Target sequence, bacterial thioredoxin: MAQPFAVTTETFENEVLKSDVPVLVDFWASWCAPCRQVAPVMDEIAAEYDGAVKVAKVDVDAESALAGHFGISSIPTIALFEPGEQPKAVVGALPKEMVESAFELDRFSKK

Starting sequence, a 70-residue minibinder: MTEREVLLSIRREFQRAERADSLRGLKRATAKLMSLPNKEYGADLYEEIFLEFFRAFVRVEKRRKARAAQ

The site on thioredoxin combines helices and loops. The helices supply Thr9, Phe12, Glu13, Leu17 and Lys18, along with Ala65, Leu66, Gly68, His69 and Phe70. The loops add Gly71 and the stretch from Gly84 to Pro87. The binder faces this surface with its second and third helices and the loop joining them. All structures and binding effects here are computed, not measured.

Each mutant is built on the current lead, the best design so far, which at first is the starting sequence.

## Mutant 1: F54R

Binder Phe54, in helix 3, sits among target Phe12, Glu13, Leu17, Leu66, His69 and Phe70. Which is predicted to bind more tightly, F54R or the current lead?

Result: The current lead, by a wide margin. The mutant has no reliable placement on the target, probably because a charged side chain is costly to bury in this largely hydrophobic pocket.

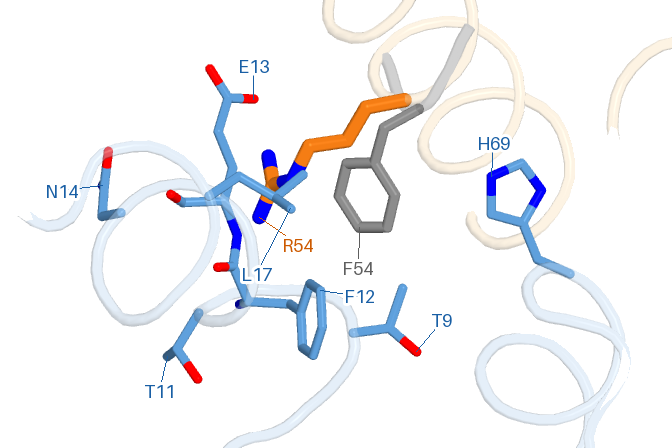
F54R laid onto the earlier design's pose, with the old side chain gray, the new one orange, and target residues including Phe12, Glu13 and Leu17 blue. Here and below, any dashes link polar atoms that lie close in one sampled model; a bond that most other predictions lack is treated as absent in the text.

## Mutant 2: L51H

Binder Leu51, in helix 3, rests against target Glu13, Leu17 and Lys18. How does L51H alter recognition of the target?

Result: Predicted recognition worsens, and the bound arrangement becomes uncertain. A polar ring may be a poorer match than leucine for target Leu17 and the hydrocarbon stems of its charged neighbours.

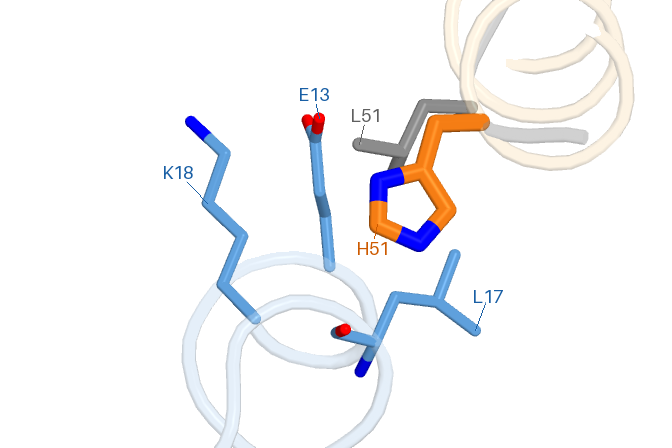
L51H beside target Glu13, Leu17 and Lys18.

## Mutant 3: F57L

Binder Phe57, in helix 3, covers target Thr9, Ala65, Leu66 and His69. Does F57L cost anything in binding?

Result: Yes, much of the predicted binding is lost, and no clear pose emerges. Leucine is still hydrophobic, which suggests that this patch needs the reach and flat face of a ring.

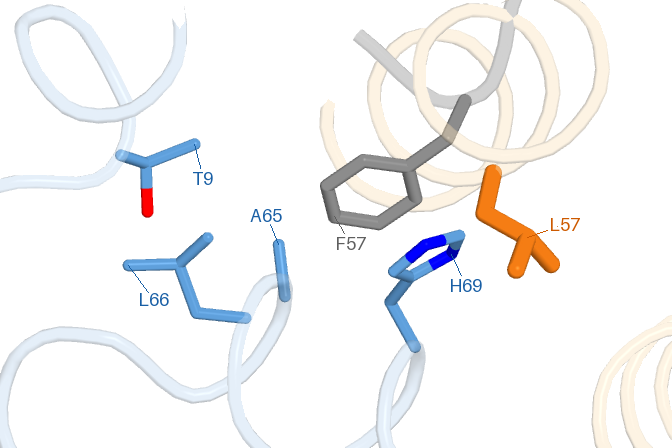
F57L with target Thr9, Ala65, Leu66 and His69.

## Mutant 4: L36Y

Leu36, in the binder's loop, makes a backbone hydrogen bond to target Gln86. How does L36Y bind compared with the current lead?

Result: It is predicted to bind far more weakly, with no dependable pose. Tyrosine has the same backbone groups, so the harm may be indirect, with its larger side chain displacing the loop.

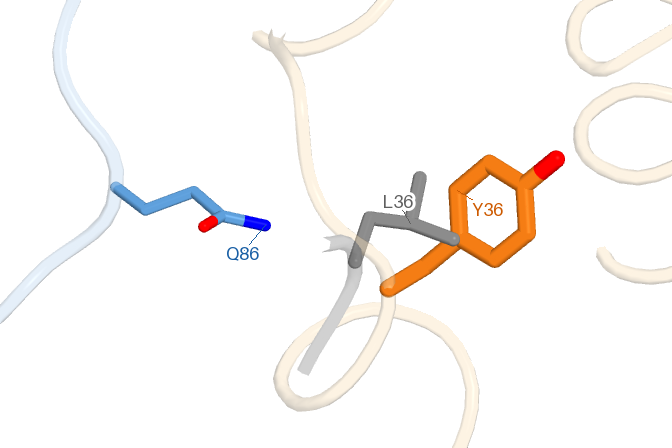
L36Y near target Gln86.

## Mutant 5: K39H

Lys39, also in the binder's loop, has no consistent target contact in the current lead. Which should bind more tightly, K39H or the lead?

Result: The prediction strongly favors the lead, and the mutant's position is unresolved. Direct contacts do not explain this loss.

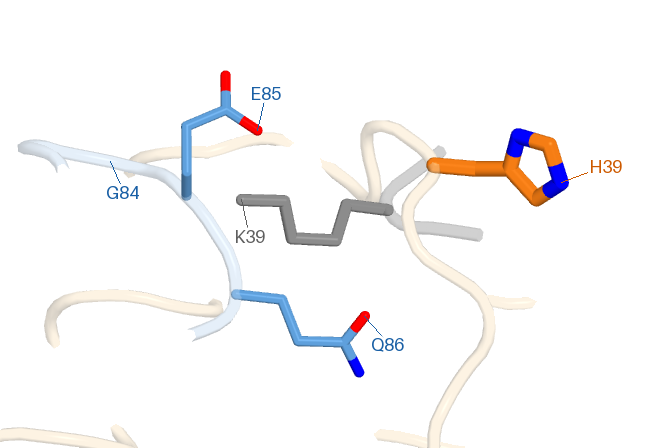
K39H overlaid on the earlier design's pose, near target Gly84, Glu85 and Gln86.

## Mutant 6: R55Y

Binder Arg55, in helix 3, lies against target Glu13 and forms a salt bridge with it, while close to the like charge of target Lys18. What does R55Y do to recognition?

Result: Predicted recognition worsens greatly, leaving no convincing complex. Losing the salt bridge probably outweighs any relief from the nearby positive charge.

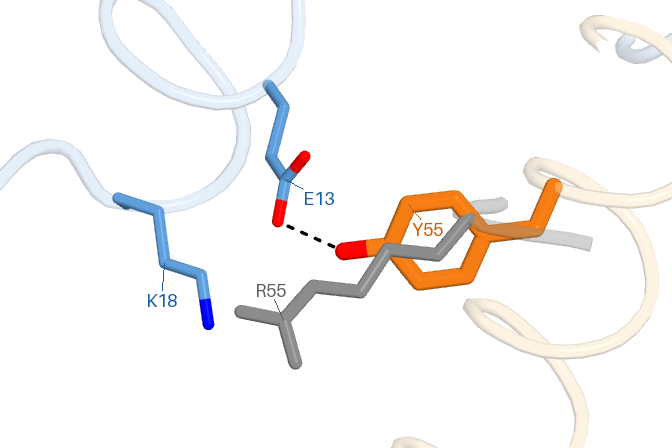
R55Y beside target Glu13 and Lys18.

## Mutant 7: A69R

Binder Ala69, near the end of helix 3, makes no lasting contact with the target. Does A69R carry a cost in binding?

Result: Yes, the computed loss is large, and the mutant cannot be placed reliably. Nothing in the interface contacts accounts for it.

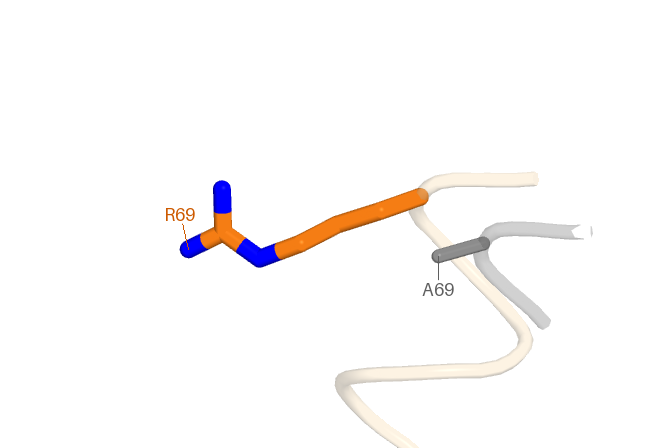
A69R laid onto the earlier design's pose, with no target residue close enough to draw.

## Mutant 8: F50Y+V58M

In binder helix 3, Phe50 contacts target Leu17, Phe70, Phe81 and Pro87, while Val58 just grazes target Thr9. How does F50Y+V58M bind relative to the current lead?

Result: Modelled binding is far weaker, with no settled pose. Tyrosine's hydroxyl may be unwelcome among those nonpolar residues, but either substitution could be responsible.

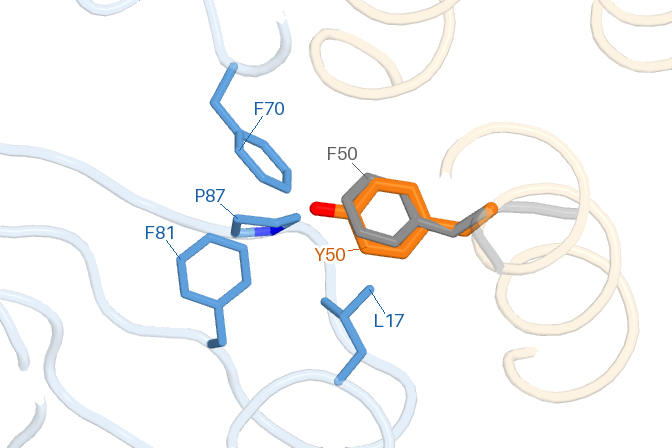
F50Y overlaid on the earlier design's pose, among target Leu17, Phe70, Phe81 and Pro87.

## Mutant 9: F54Y

F54Y adds a hydroxyl to the binder ring enclosed by target residues including Phe12, Leu17, Leu66 and Phe70. Which is expected to bind more tightly, the mutant or the current lead?

Result: The lead is predicted to bind far more tightly, and the mutant's pose is uncertain. Since arginine also fares badly here, the pocket seems intolerant of added polarity or length, even when the ring is kept.

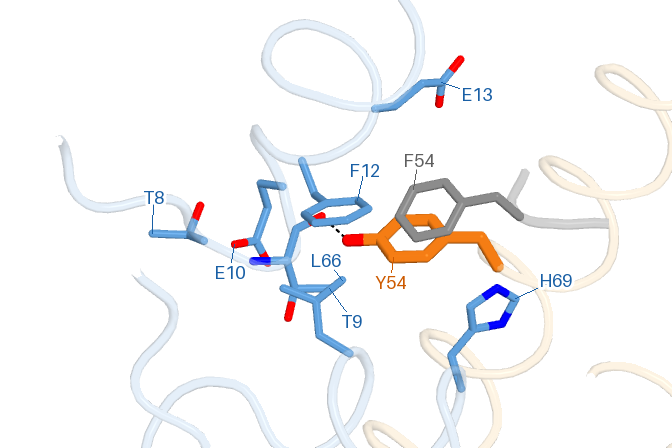
F54Y with target residues including Phe12, Glu13, Leu66 and His69.

## Mutant 10: F50L

F50L shrinks the binder side chain that meets target Leu17, Phe70, Phe81 and Pro87. How does it alter recognition?

Result: Predicted recognition improves, and this mutant becomes the current lead. Of those partners, Leu50 keeps only Pro87. Binder Tyr46 now reaches target Pro87 too, while binder Phe54 loses target His69. A smaller nonpolar side chain may let the helix seat more comfortably, even though it touches less.

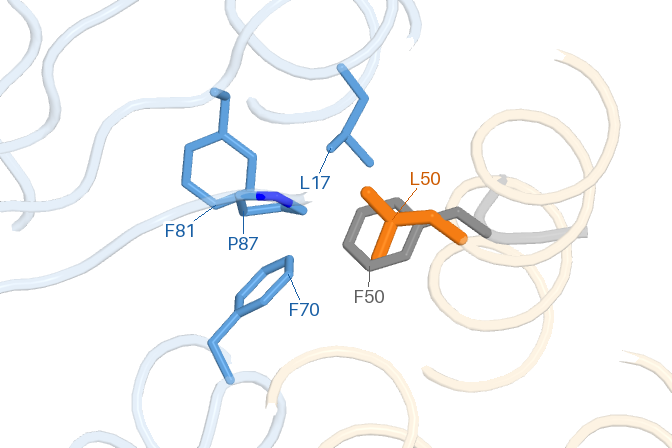
F50L among target Leu17, Phe70, Phe81 and Pro87.

## Mutant 11: E47T

Binder Glu47, in helix 3, rests on target Gly84 and hydrogen bonds to its backbone. Does E47T cost any binding?

Result: No, predicted binding holds about level, and the lead is unchanged. Thr47 only brushes target Gly84, so the lost hydrogen bond seems to contribute little.

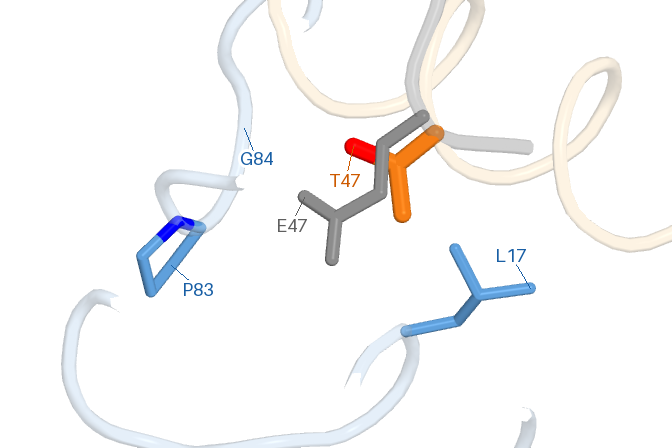
E47T near target Leu17, Pro83 and Gly84.

## Mutant 12: L51Y

L51Y places a large ring where binder Leu51 meets target Glu13, Leu17 and Lys18. How does its binding compare with the current lead's?

Result: It is predicted to be much weaker, and no trustworthy pose appears. Together with the histidine mutant, this suggests that rigid rings with polar groups fit this spot poorly.

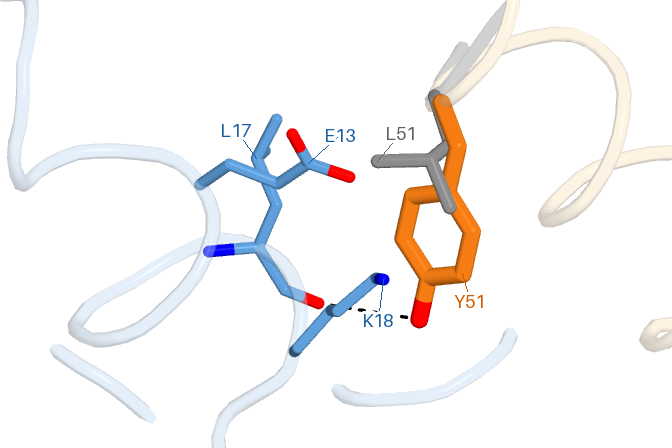
L51Y beside target Glu13, Leu17 and Lys18.

## Mutant 13: K27Q

Binder Lys27, in helix 2, leans on target Gly68. Which should bind more tightly, K27Q or the current lead?

Result: K27Q is predicted to bind more tightly, and it joins F50L in the lead. Gln27 keeps target Gly68 and adds His69. A neutral amide may settle against this edge of the site more easily than a charged amine.

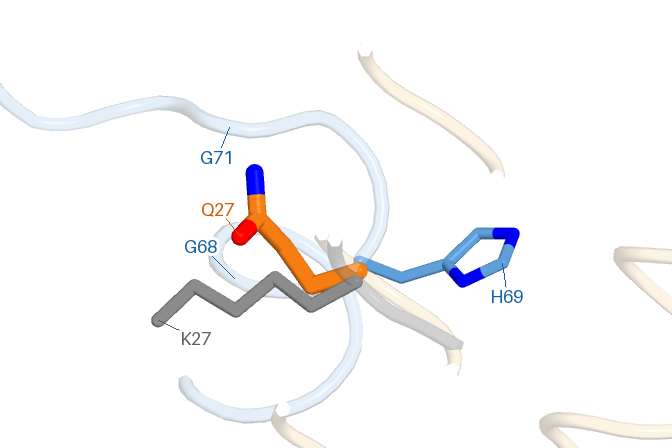
K27Q with target Gly68, His69 and Gly71.

## Mutant 14: L33Y+F57E

Binder Leu33, in helix 2, skims target Gln86, and binder Phe57 spans target Thr9, Ala65, Leu66 and His69. How does L33Y+F57E affect recognition?

Result: Computed recognition worsens sharply, with no well-defined complex. Replacing the ring with a charge is a plausible cause, given that even leucine does poorly at position 57, but L33Y may share the blame.

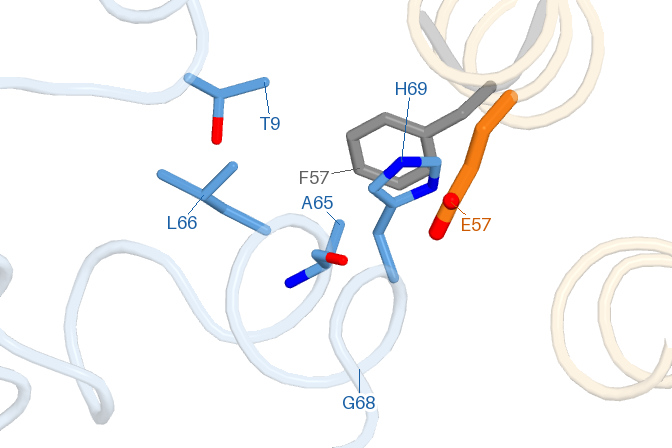
F57E facing target Thr9, Ala65, Leu66, Gly68 and His69.

## Mutant 15: M34F+L51K

Binder Met34, in helix 2, touches target Phe70 and Pro87 and makes a backbone hydrogen bond to Gln86. Binder Leu51 contacts target Glu13, Leu17 and Lys18. Does M34F+L51K cost anything in binding?

Result: Yes, predicted binding falls, so the lead stands. Phe34 keeps the packing but not the hydrogen bond, and Lys51 loses target Glu13. Binder Glu47, Leu50 and Phe54 gain target Pro83, Leu17 and His69, respectively. These gains apparently fail to offset the losses, though the two substitutions cannot be judged separately.

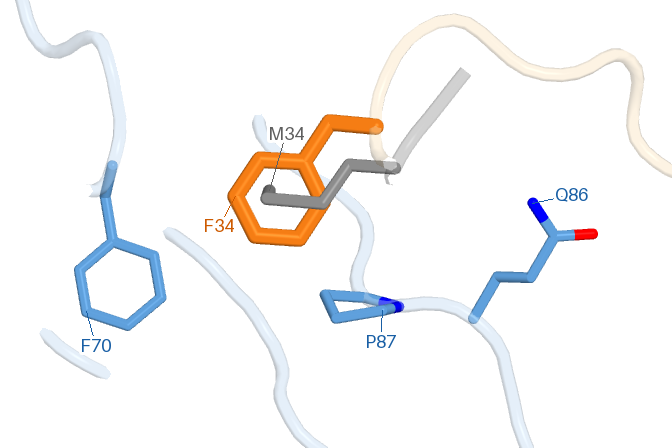
M34F beside target Phe70, Gln86 and Pro87.

## Mutant 16: E47D

E47D shortens the acidic binder side chain that touches and hydrogen bonds to target Gly84. How does it bind compared with the current lead?

Result: It is predicted to bind about equally and is not carried forward. Asp47 retains the hydrogen bond, binder Leu50 gains target Leu17, and binder Leu51 loses target Lys18. As with threonine, position 47 appears tolerant.

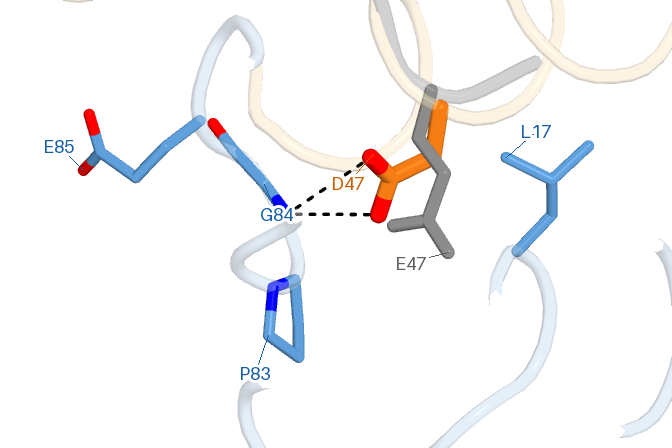
E47D near target Leu17, Pro83, Gly84 and Glu85.

## Mutant 17: F53G

Binder Phe53, in helix 3, makes only glancing contact with target His69. Which is expected to bind more tightly, F53G or the current lead?

Result: F53G, by a large predicted margin, and it enters the lead. Gly53 itself remains marginal, but binder Thr30 gains a hydrogen bond to target His69 and contact with Phe70, which binder Met34 gives up. Binder Leu33 adds a backbone hydrogen bond to target Gln86. Although glycine usually destabilizes helices, removing the ring may let helix 2 settle better against the target.

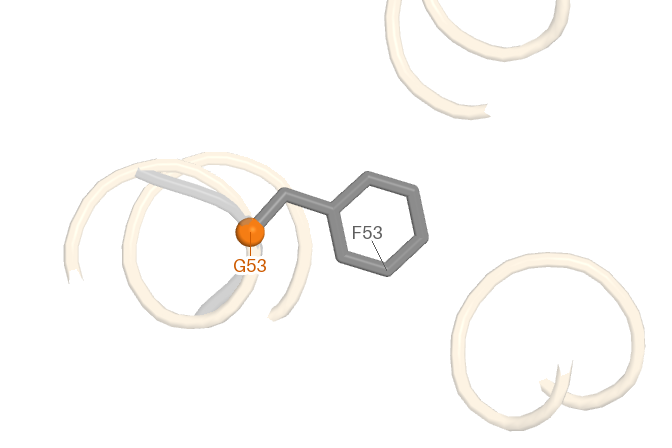
F53G, with no target residue near enough to be drawn.

## Mutant 18: N38A+L51I

Asn38, in the binder's loop, has no persistent target contact, while binder Leu51 meets target Glu13, Leu17 and Lys18. How does N38A+L51I alter recognition?

Result: Predicted recognition improves, and both substitutions join the lead. Ala38 touches target Glu85 and makes a backbone hydrogen bond to Gln86, while Ile51 keeps only target Lys18. Binder Leu33 and Leu36 lose their hydrogen bonds to target Gln86, and binder Tyr46 loses target Glu85. The two loops may now fit together better, but neither substitution can be credited alone.

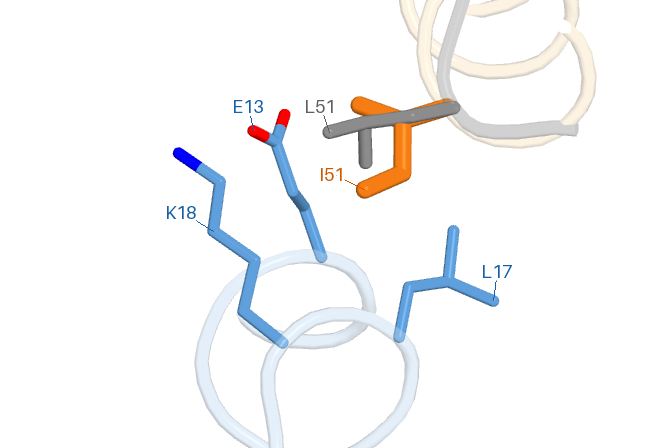
L51I beside target Glu13, Leu17 and Lys18.

## Mutant 19: T30W

Binder Thr30, in helix 2, hydrogen bonds to target His69 and rests against Phe70. Does T30W carry a cost in binding?

Result: Yes, modelled binding weakens, and the lead keeps threonine. Trp30 spreads over target His69, Phe70, Phe81 and Pro87 but lacks the hydrogen bond. Binder Met34 gains a backbone hydrogen bond to target Gln86, binder Leu50 gains target Leu17, and binder Lys39 loses its packing against target Glu85. The extra contact probably fails to repay the lost His69 bond and the added bulk.

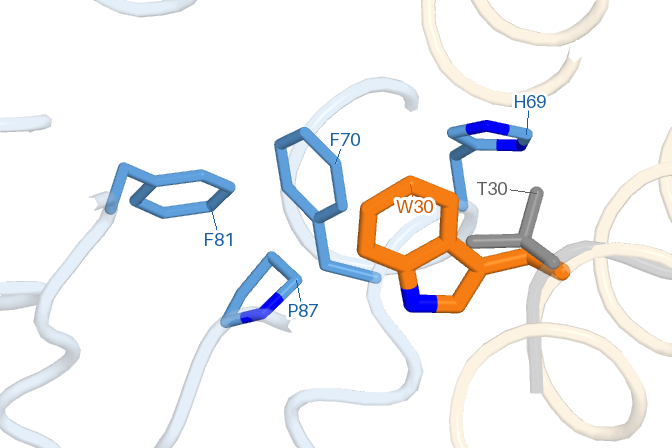
T30W among target His69, Phe70, Phe81 and Pro87.

## What this target favors

The best design overall is K27Q+N38A+F50L+L51I+F53G. It is predicted to bind far better than the start, and its interface is modelled with confidence.

Final sequence: MTEREVLLSIRREFQRAERADSLRGLQRATAKLMSLPAKEYGADLYEEILIEGFRAFVRVEKRRKARAAQ

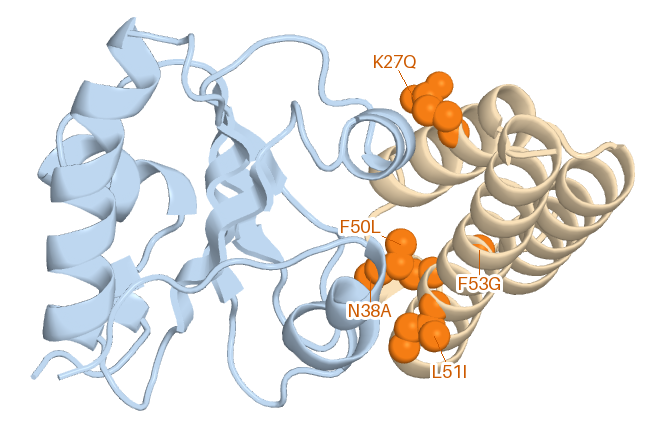
The whole final complex, with the target pale blue, the binder pale orange, and side chains that differ from the start shown as orange spheres.

The predictions favor two phenylalanine anchors on binder helix 3. Phe54 fills the pocket formed by target Phe12, Glu13, Leu17, Leu66 and Phe70, and Phe57 covers target Thr9, Ala65, Leu66 and His69. Between them, binder Arg55 pairs with target Glu13. Added polarity at 54, loss of the ring at 57 and tyrosine in place of the charge at 55 are all strongly disfavored.

Around these anchors, the predictions favor modest binder side chains: leucine at 50, an aliphatic residue instead of a polar ring at 51, and glycine at 53. On helix 2, neutral Gln27 and small, hydrogen-bonding Thr30 suit target His69. Extra bulk can add contacts yet lower predicted binding, as tryptophan does at 30.

Along the target loop, the favored arrangement has binder Ala38 hydrogen bonding through its backbone to target Gln86, binder Lys39 forming a salt bridge with target Glu85, and binder Met34 and Leu50 resting on target Pro87. Binder position 47 accepts glutamate, aspartate or threonine. Positions with little side-chain contact are not automatically free to vary, however, since the predictions strongly disfavor tyrosine at binder position 36, histidine at 39 and arginine at 69.